Substitutions in a minibinder against a Coprococcus rhodanese-like domain-containing protein

Target, a rhodanese-like domain-containing protein from Coprococcus (possibly a single domain of it): MAFQLISAREAESLMDHWEYVVIDLRNDRDYRKGHMQGALNLPYEFLDHYIEKLPKSRRYILYCSHGGASMLAGRRMSEQGLDVLSISGGILSYRGRLFV

Starting minibinder, 93 residues: RKKWRIVVILFGGDKDYEIEGDADVEVELEGNEVKFRLGDHEIVFRPKEPVHILLGSEDDDSLLIIFLHPPSKKDTKLAKKILEKIKKAIKEQ

Modelled complex:
């Protein structure tokens, strides 16, 4: 069971690797205003809906705005046996290019 | 022996849709277009809203998850139609 906090810089170095899936836990409105490259918008409010369906064959990088929700989601996903990293400080700590 | 499991998750909806088959499925992503190839069948998915697609595997079996949010009646109808076409194509192999 692996749950880790990483910086946005560490996430940037990982997210172009095929095994990582970047999950933006914010609502659709915030996602459309700017998100990390390739991030899937899987809102935290629907976590109970999708968590059991996520494949264990992938590794997950989670973020929200400030890091709170991604820590909560990361803990639950790790308890389900998923390999999870959470971006400390959320997307607001990220200095790279955002996509729309 | 390689199988596909295809799951369509409708955030905010009442029901998800799942289909399995023992078939070789090729998936291509290009812009807002998703192409499924099963033998000599080609099925094209062009949703009205952007979708999120996750590819994975379980013990050599392939998994495709398509997330729709929020689902419109049109997106729900399209998802059902796509899965019916895939199911029919698998039976015809």
């Amino acid at each position: 069971m692996a749950f880790q906090l990483i910086s946005a810089r560490e996430a940037e170095s990982l997210m172009d690797h095929w095994e990582y899936v970047v999950i933006d836990l914010r609502n659709d409105r915030d996602y459309r205003k700017g998100h990390m490259q390739g991030a899937l918008n899987l809102p935290y409010e629907f976590l109970d809906h999708y968590i059991e369906k996520l494949p264990k064959s992938r590794r997950y990088i989670l973020y929200c705005s400030h890091g709170g929700a991604s820590m909560l989601a990361g803990r639950r996903m790790s308890e389900q046996g998923l390999d999870v990293l959470s971006i400390s400080g959320g997307i607001l700590s990220y200095r790279g290019r955002l996509f729309v | 022996r390689k199988k596909w499991r295809i799951v369509v998750i409708l955030f905010g909806g009442d029901k998800d849709y799942e289909i399995e088959g023992d078939a070789d499925v090729e998936v291509e992503l290009e812009g807002n277009e998703v192409k499924f190839r099963l033998g000599d069948h080609e099925i094209v998915f062009r949703p009205k809203e952007p979708v999120h697609i996750l590819l994975g595997s379980e013990d050599d079996d392939s998994l495709l998850i398509i997330f729709l949010h929020p689902p419109s009646k049109k997106d729900t109808k399209l998802a059902k139609k796509i899965l019916e076409k895939i199911k029919k194509a698998i039976k015809e192999q």

The site on the target centred on the loop residues L40, N41, L42, P43 and F46 and the helical residues H49, Y50 and K53. P55, S57, R58 and V21 extended it in one direction, and D28, Y31 and R32 in another. The starting binder met this surface mainly with strands 1, 2, 6 and 7. All structures and changes in binding described here were computed, and none was observed in an experiment. Each variant was made from the best design at the time, called the parent, and substitutions always refer to the binder.

The E49D, I65V, P71R form of the binder was predicted to grip the target more tightly than the starting design. E49D gave up a salt bridge to target R32. The new loop arginine, R71, lay against target D28 and R32, where proline had made no lasting contact, although this brought two positive charges close together. On strand 7, the smaller V65 touched target P55 instead of K53. Binder H52 also gained a hydrogen bond to the backbone of target N41 and binder F67 reached target Y50, while binder D16 came away from target H49. No single substitution could be credited, and all three were carried forward.

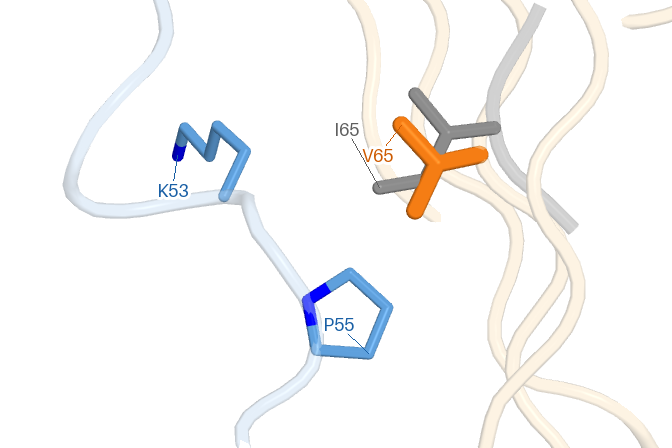
I65V beside target K53 and P55, with the old side chain in gray, the new one in orange and target residues in blue. Throughout, dashed lines are the polar contacts of just the one model drawn; a bond that most other predictions lack is treated as absent in the text.

V7Q, G12V and K48V together appeared strongly detrimental to predicted binding. On strand 1, V7 had rested against target K53, which glutamine only grazed. G12 and K48 had brushed target F46 and V100, respectively, and neither valine found a steady partner. Binder I9 also lost target Y50, and binder F11 lost target L42 and P43, suggesting that strand 1 as a whole sat less well. The parent was kept.

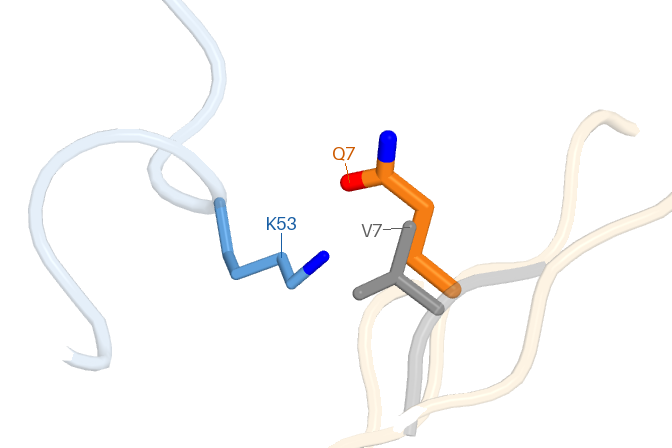
V7Q beside target K53.

Introducing L54E and H69Y gave much looser binding in the model, and the variant could not be placed reliably on the target. In the parent, L54 on strand 6 lay against target V21, P55 and R58, and the loop residue H69 against target N41 and P43. A carboxylate in the leucine's largely nonpolar surroundings was a plausible cause, though the bulkier tyrosine may have contributed. Neither substitution was retained.

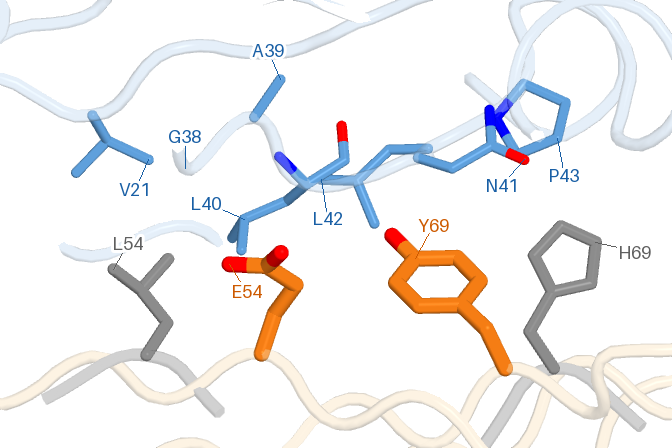
L54E and H69Y laid onto the parent's pose, near target V21, L40, N41 and P43.

The D16V, H69K form was predicted to hold the target more tightly. D16 on strand 2 had no steady contact in the parent, whereas valine packed against target F46 and H49, a reasonable match of a small, strand-favoring hydrophobe to aromatic rings. H69 had leaned on target N41 and P43; lysine let go of P43 but hydrogen-bonded to both the backbone and side chain of N41. Either gain could have outweighed binder F11 also losing target P43. This variant became the parent.

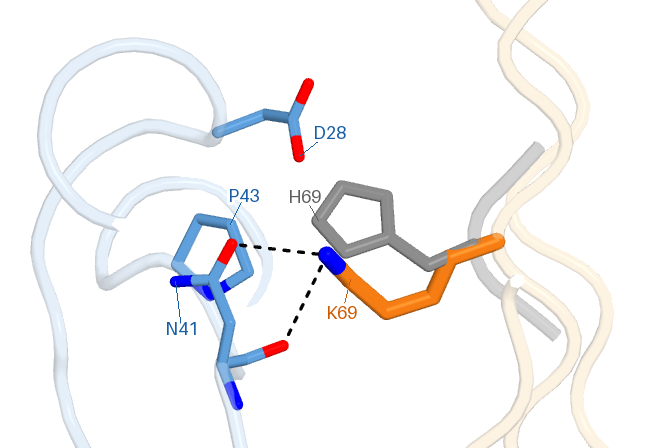
H69K with target D28, N41 and P43.

The combination of E18R, E20A and L63A appeared detrimental to modelled binding. Both glutamates on strand 2 had formed salt bridges with target K53. Alanine removed one, and arginine replaced the other with a like charge beside the lysine. On strand 7, A63 scarcely reached target P55, which leucine had covered. The lost charge pairing was a likely explanation, although it was not separated from the lost packing, and the parent stayed.

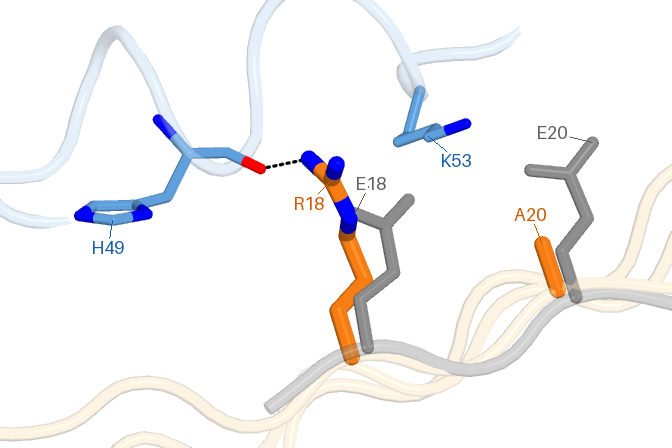
E18R and E20A near target H49 and K53.

With E18D, L54F and F67G introduced, the prediction was for far looser binding, with no dependable bound arrangement. In the parent, E18 had paired with target K53, binder L54 had touched target V21 and P55, and F67 had covered target L42 and Y50. Glycine removed that aromatic cover and may also have weakened strand 7, but the other substitutions could have shared the blame. The variant was dropped.

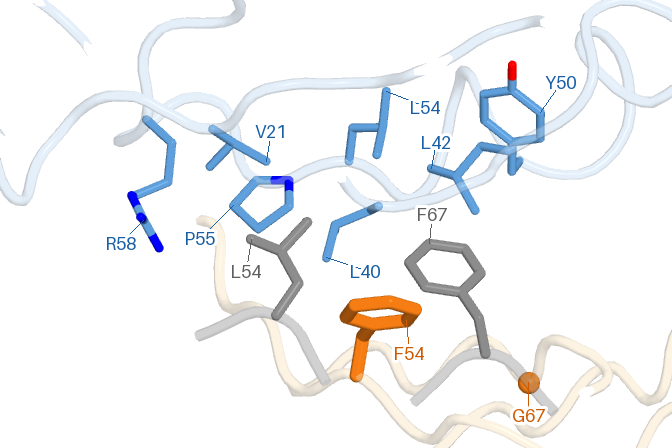
L54F and F67G overlaid on the parent's pose, with target V21, L40, L42, Y50 and P55.

The H52Y, L63S, R71F form was expected to grip far less tightly, and its position on the target was uncertain. Binder H52 had packed against target L40 and N41 and hydrogen-bonded to the N41 backbone, a geometry that the longer tyrosine probably could not copy. Phenylalanine could not keep the salt bridge that R71 made with target D28 in this parent, and serine offered less surface to target P55 than L63 had. None was carried forward.

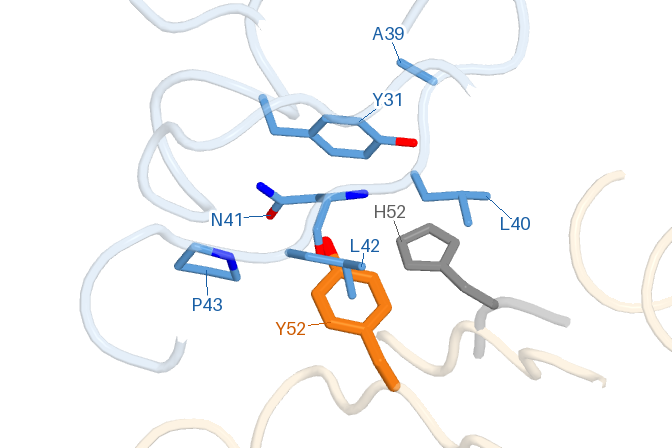
H52Y placed on the parent's pose, among target Y31, L40 and N41.

E18D, K69F and R71F appeared highly detrimental to computed binding. No trustworthy complex emerged, so only the parent's contacts offered clues. There, K69 hydrogen-bonded to target N41 and R71 paired with target D28, roles that a phenyl ring cannot fill. Aspartate kept the charge of E18 but had less reach toward target K53. The parent was unchanged.

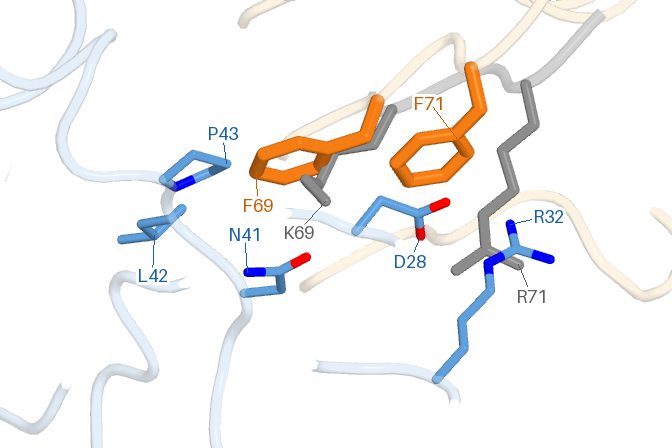
K69F and R71F with target D28, R32, N41 and P43.

Introducing E18N, V65I and F67K led to much looser predicted binding and left the binding mode unresolved. F67K put a charge where the ring had lain on target L42 and Y50, which was probably costly, and E18N removed the charge that paired with target K53. V65I, beside target P55, merely restored the starting residue. The set was discarded.

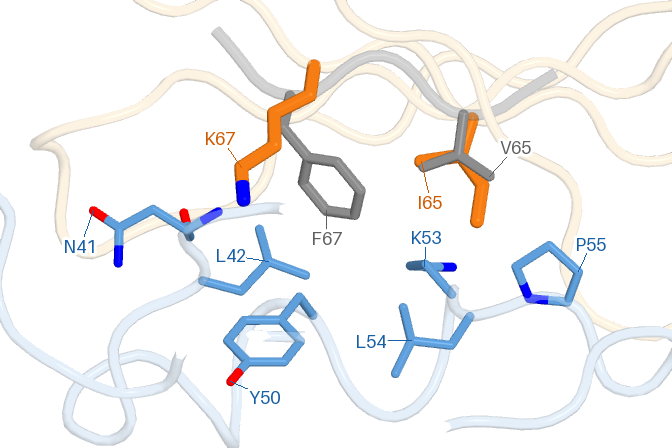
F67K and V65I superimposed on the parent's pose, near target L42, Y50, K53 and P55.

The F11N, S57D form gripped the target far less tightly in the model. Binder F11 had packed against target F46 and Y50, while the small, polar asparagine only skimmed F46. Binder D57 kept the backbone hydrogen bond to target S57. The binder shifted, with I9 losing target Y50 and K53 and V16 moving from target F46 to K53. New contacts from binder G13 to target H49 and binder D14 to target F46 apparently did not compensate. Loss of the aromatic ring seemed the likelier cause, and the parent was kept.

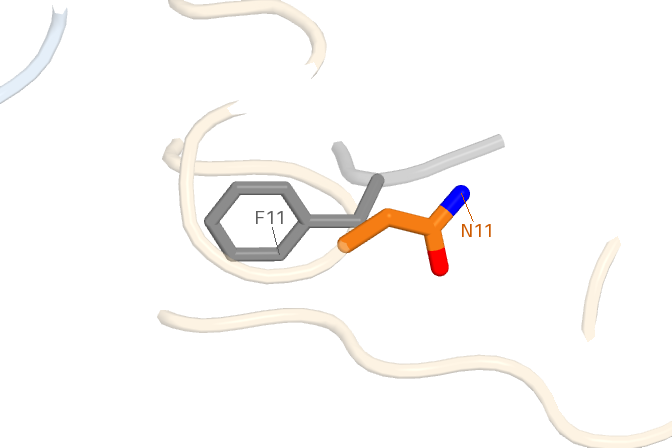
F11N with the parent laid onto the new pose, and no target residue near enough to be drawn.

D14K, G56A and L63D together appeared beneficial to predicted binding. G56 on strand 6 had only just reached target P55 and S57, and alanine's methyl group now packed against target P55 and R58. D63 still touched target P55, so that contact did not require leucine, and neither residue at binder position 14 had a steady partner. Binder R5 gained a hydrogen bond to the backbone of target K53 and binder E58 settled against target S57, while the backbone hydrogen bond between the two chains' S57 residues was lost. The added methyl may have helped, but it was not tested alone. All three substitutions passed into the new parent.

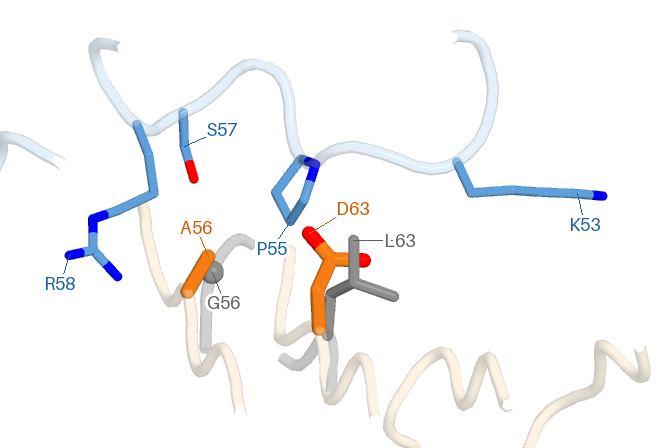
G56A and L63D with target K53, P55, S57 and R58.

When K3R and H52Q were introduced, computed binding became much looser. Binder position 3 made no steady contact before or after, which pointed toward H52Q. Glutamine preserved the hydrogen bond to the backbone of target N41 and the contact with target L40, but lost histidine's packing against target Y31 and N41. The flat ring therefore seemed to matter beyond its hydrogen bond. The parent stayed.

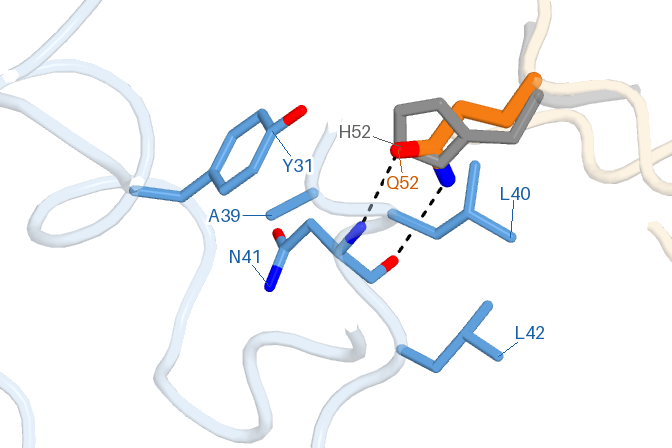
H52Q beside target Y31, L40 and N41.

The F11L, L54F, R71M form was predicted to hold far less tightly, and no convincing placement was found for it. F11 had spanned target L42, F46 and Y50, probably too broad a patch for leucine. Phenylalanine may have crowded the spot where binder L54 met target L40 and P55, and methionine lacked the charge with which R71 engaged target D28. These effects could not be separated, and none of the substitutions was kept.

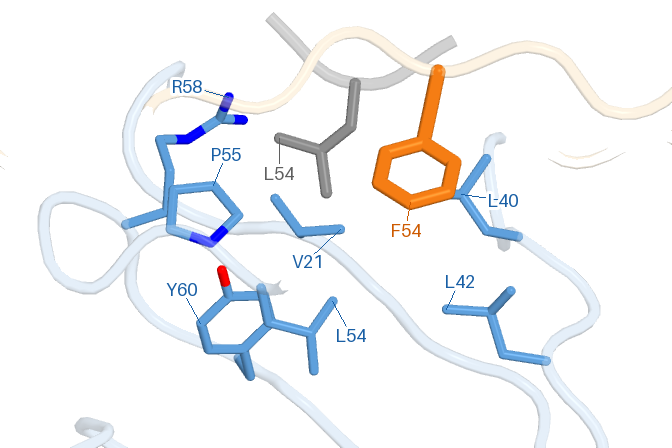
L54F among target V21, L40, P55, R58 and Y60.

E20W, E58D and F67W appeared very damaging to modelled binding, leaving no reliable structure of the complex. E20W removed a salt bridge to target K53, and E58D shortened a side chain that had rested on target S57. Tryptophan kept binder position 67 aromatic but may have been too large for the space at target L42. The parent was retained.

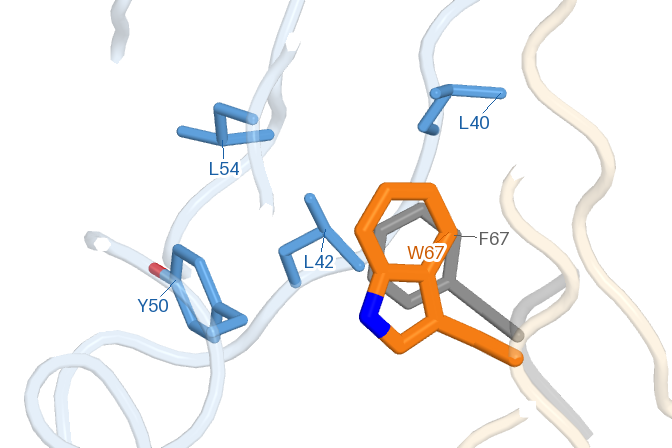
F67W with target L40, L42, Y50 and L54.

Introducing E18Y, L54M and L55D gave far looser predicted binding. Tyrosine traded a hydrogen bond to target H49 for packing against target K53. Methionine kept target L40 and P55 and added target V21, L54 and Y60, while binder D55 preserved the backbone hydrogen bond to target R58. These contacts did not explain so large a drop, although aspartate's poor fit in strands may have played a part. The variant was set aside.

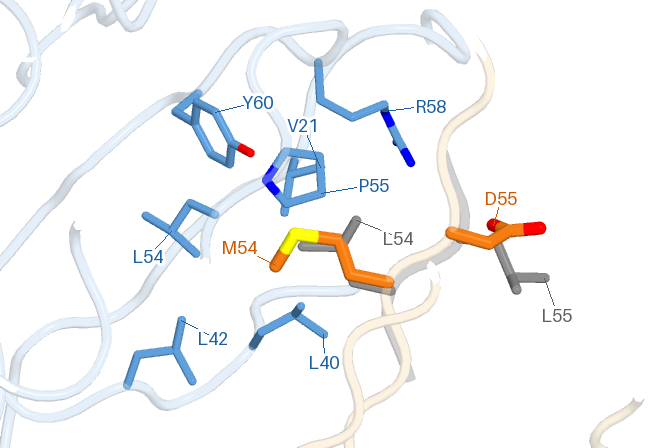
L54M and L55D near target V21, L40, P55, R58 and Y60.

The I9K, F67W, K69S form was computed to grip much less tightly, and its place on the target remained in doubt. Binder I9 had lain against target Y50 and K53, so lysine probably brought a like charge next to K53. Tryptophan may again have been too bulky beside target L42, and serine was likely too short for the hydrogen bonds that K69 made with target N41. All three were left behind.

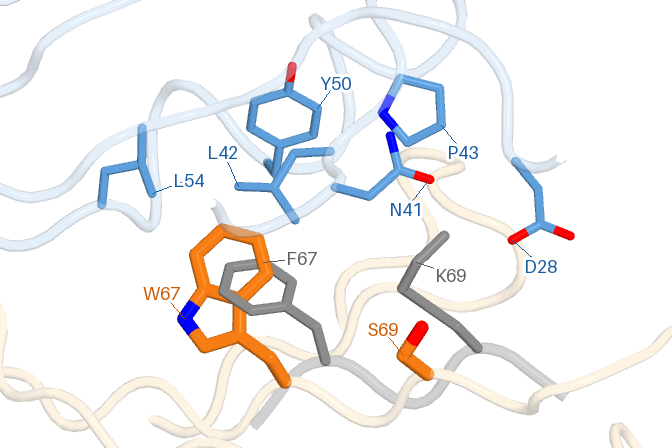
F67W and K69S laid onto the parent's pose, near target N41, L42, P43 and Y50.

F11V, E18I and H52W appeared severely detrimental to predicted binding. V11 kept target F46 but no longer reached target L42 or Y50. W52 still touched target Y31 and L40 but lost both the packing and the hydrogen bond at target N41. I18 lay against target H49 and K53 without glutamate's hydrogen bond to H49. Any of these losses could have contributed, and the parent stood.

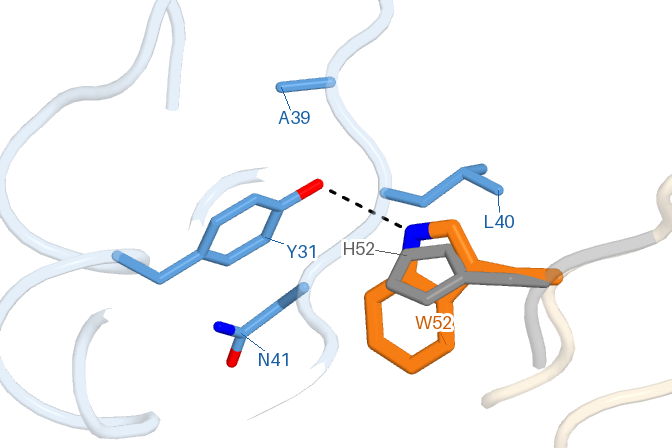
H52W with target Y31, A39, L40 and N41.

With I9W, A56E and F67M introduced, predicted binding was far looser, and the model could not settle on a bound position. In the parent, I9 fitted against target Y50 and K53, A56 against target P55 and R58, and F67 against target L42. Tryptophan and glutamate may have overfilled their sites, while methionine replaced a rigid ring with a flexible chain. The substitutions were not adopted.

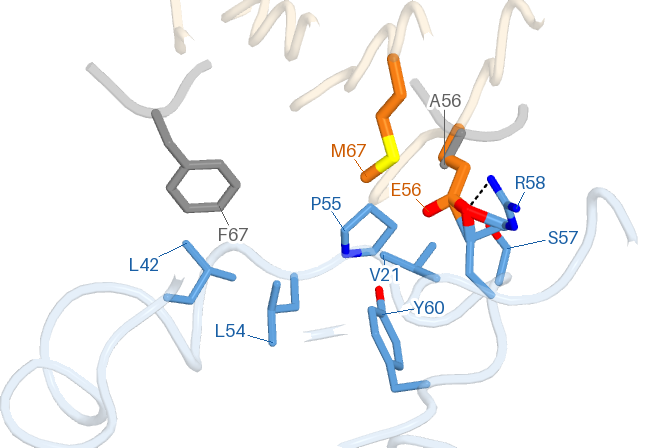
A56E and F67M with target L42, P55, S57 and R58.

The best design overall was the variant that added D14K, G56A and L63D to the earlier E49D, I65V, P71R, D16V and H69K. It was predicted to bind far better than the starting design, and its interface was modelled with confidence.

Final minibinder: RKKWRIVVILFGGKKVYEIEGDADVEVELEGNEVKFRLGDHEIVFRPKDPVHILLASEDDDSDLVIFLKPRSKKDTKLAKKILEKIKKAIKEQ

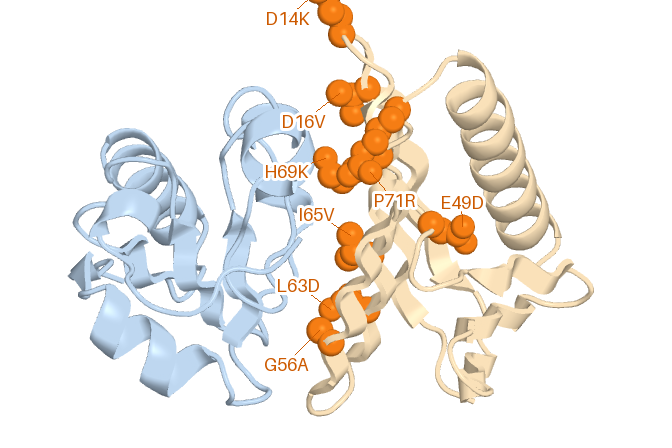
The whole final complex, with the target in pale blue, the binder in pale orange and side chains that differ from the start as orange spheres.

Against this target, the predictions favored a closely fitted nonpolar centre with polar contacts around it, although substitutions always came in groups and each position's preference remained an inference. In the centre, binder F11 spanned target L42, F46 and Y50, and binder F67 covered target L42. Branched hydrophobes suited binder positions 7 and 9 beside target K53, position 16 beside target F46 and H49, and position 65 beside target P55. Strand 6 did best with histidine at 52, which both packed and hydrogen-bonded at target N41, leucine at 54 against target L40 and P55, and a small alanine at 56.

At the rim, the predictions favored glutamates at binder positions 18 and 20, facing target H49 and K53, and long, basic side chains at 69 and 71, reaching target N41 and D28. They argued against smaller side chains at binder position 11, polar or charged ones at 7, 9, 54 and 67, bulkier ones at 9, 52, 54, 56 and 67, a positive charge at 18, and large aromatic rings at 69 and 71.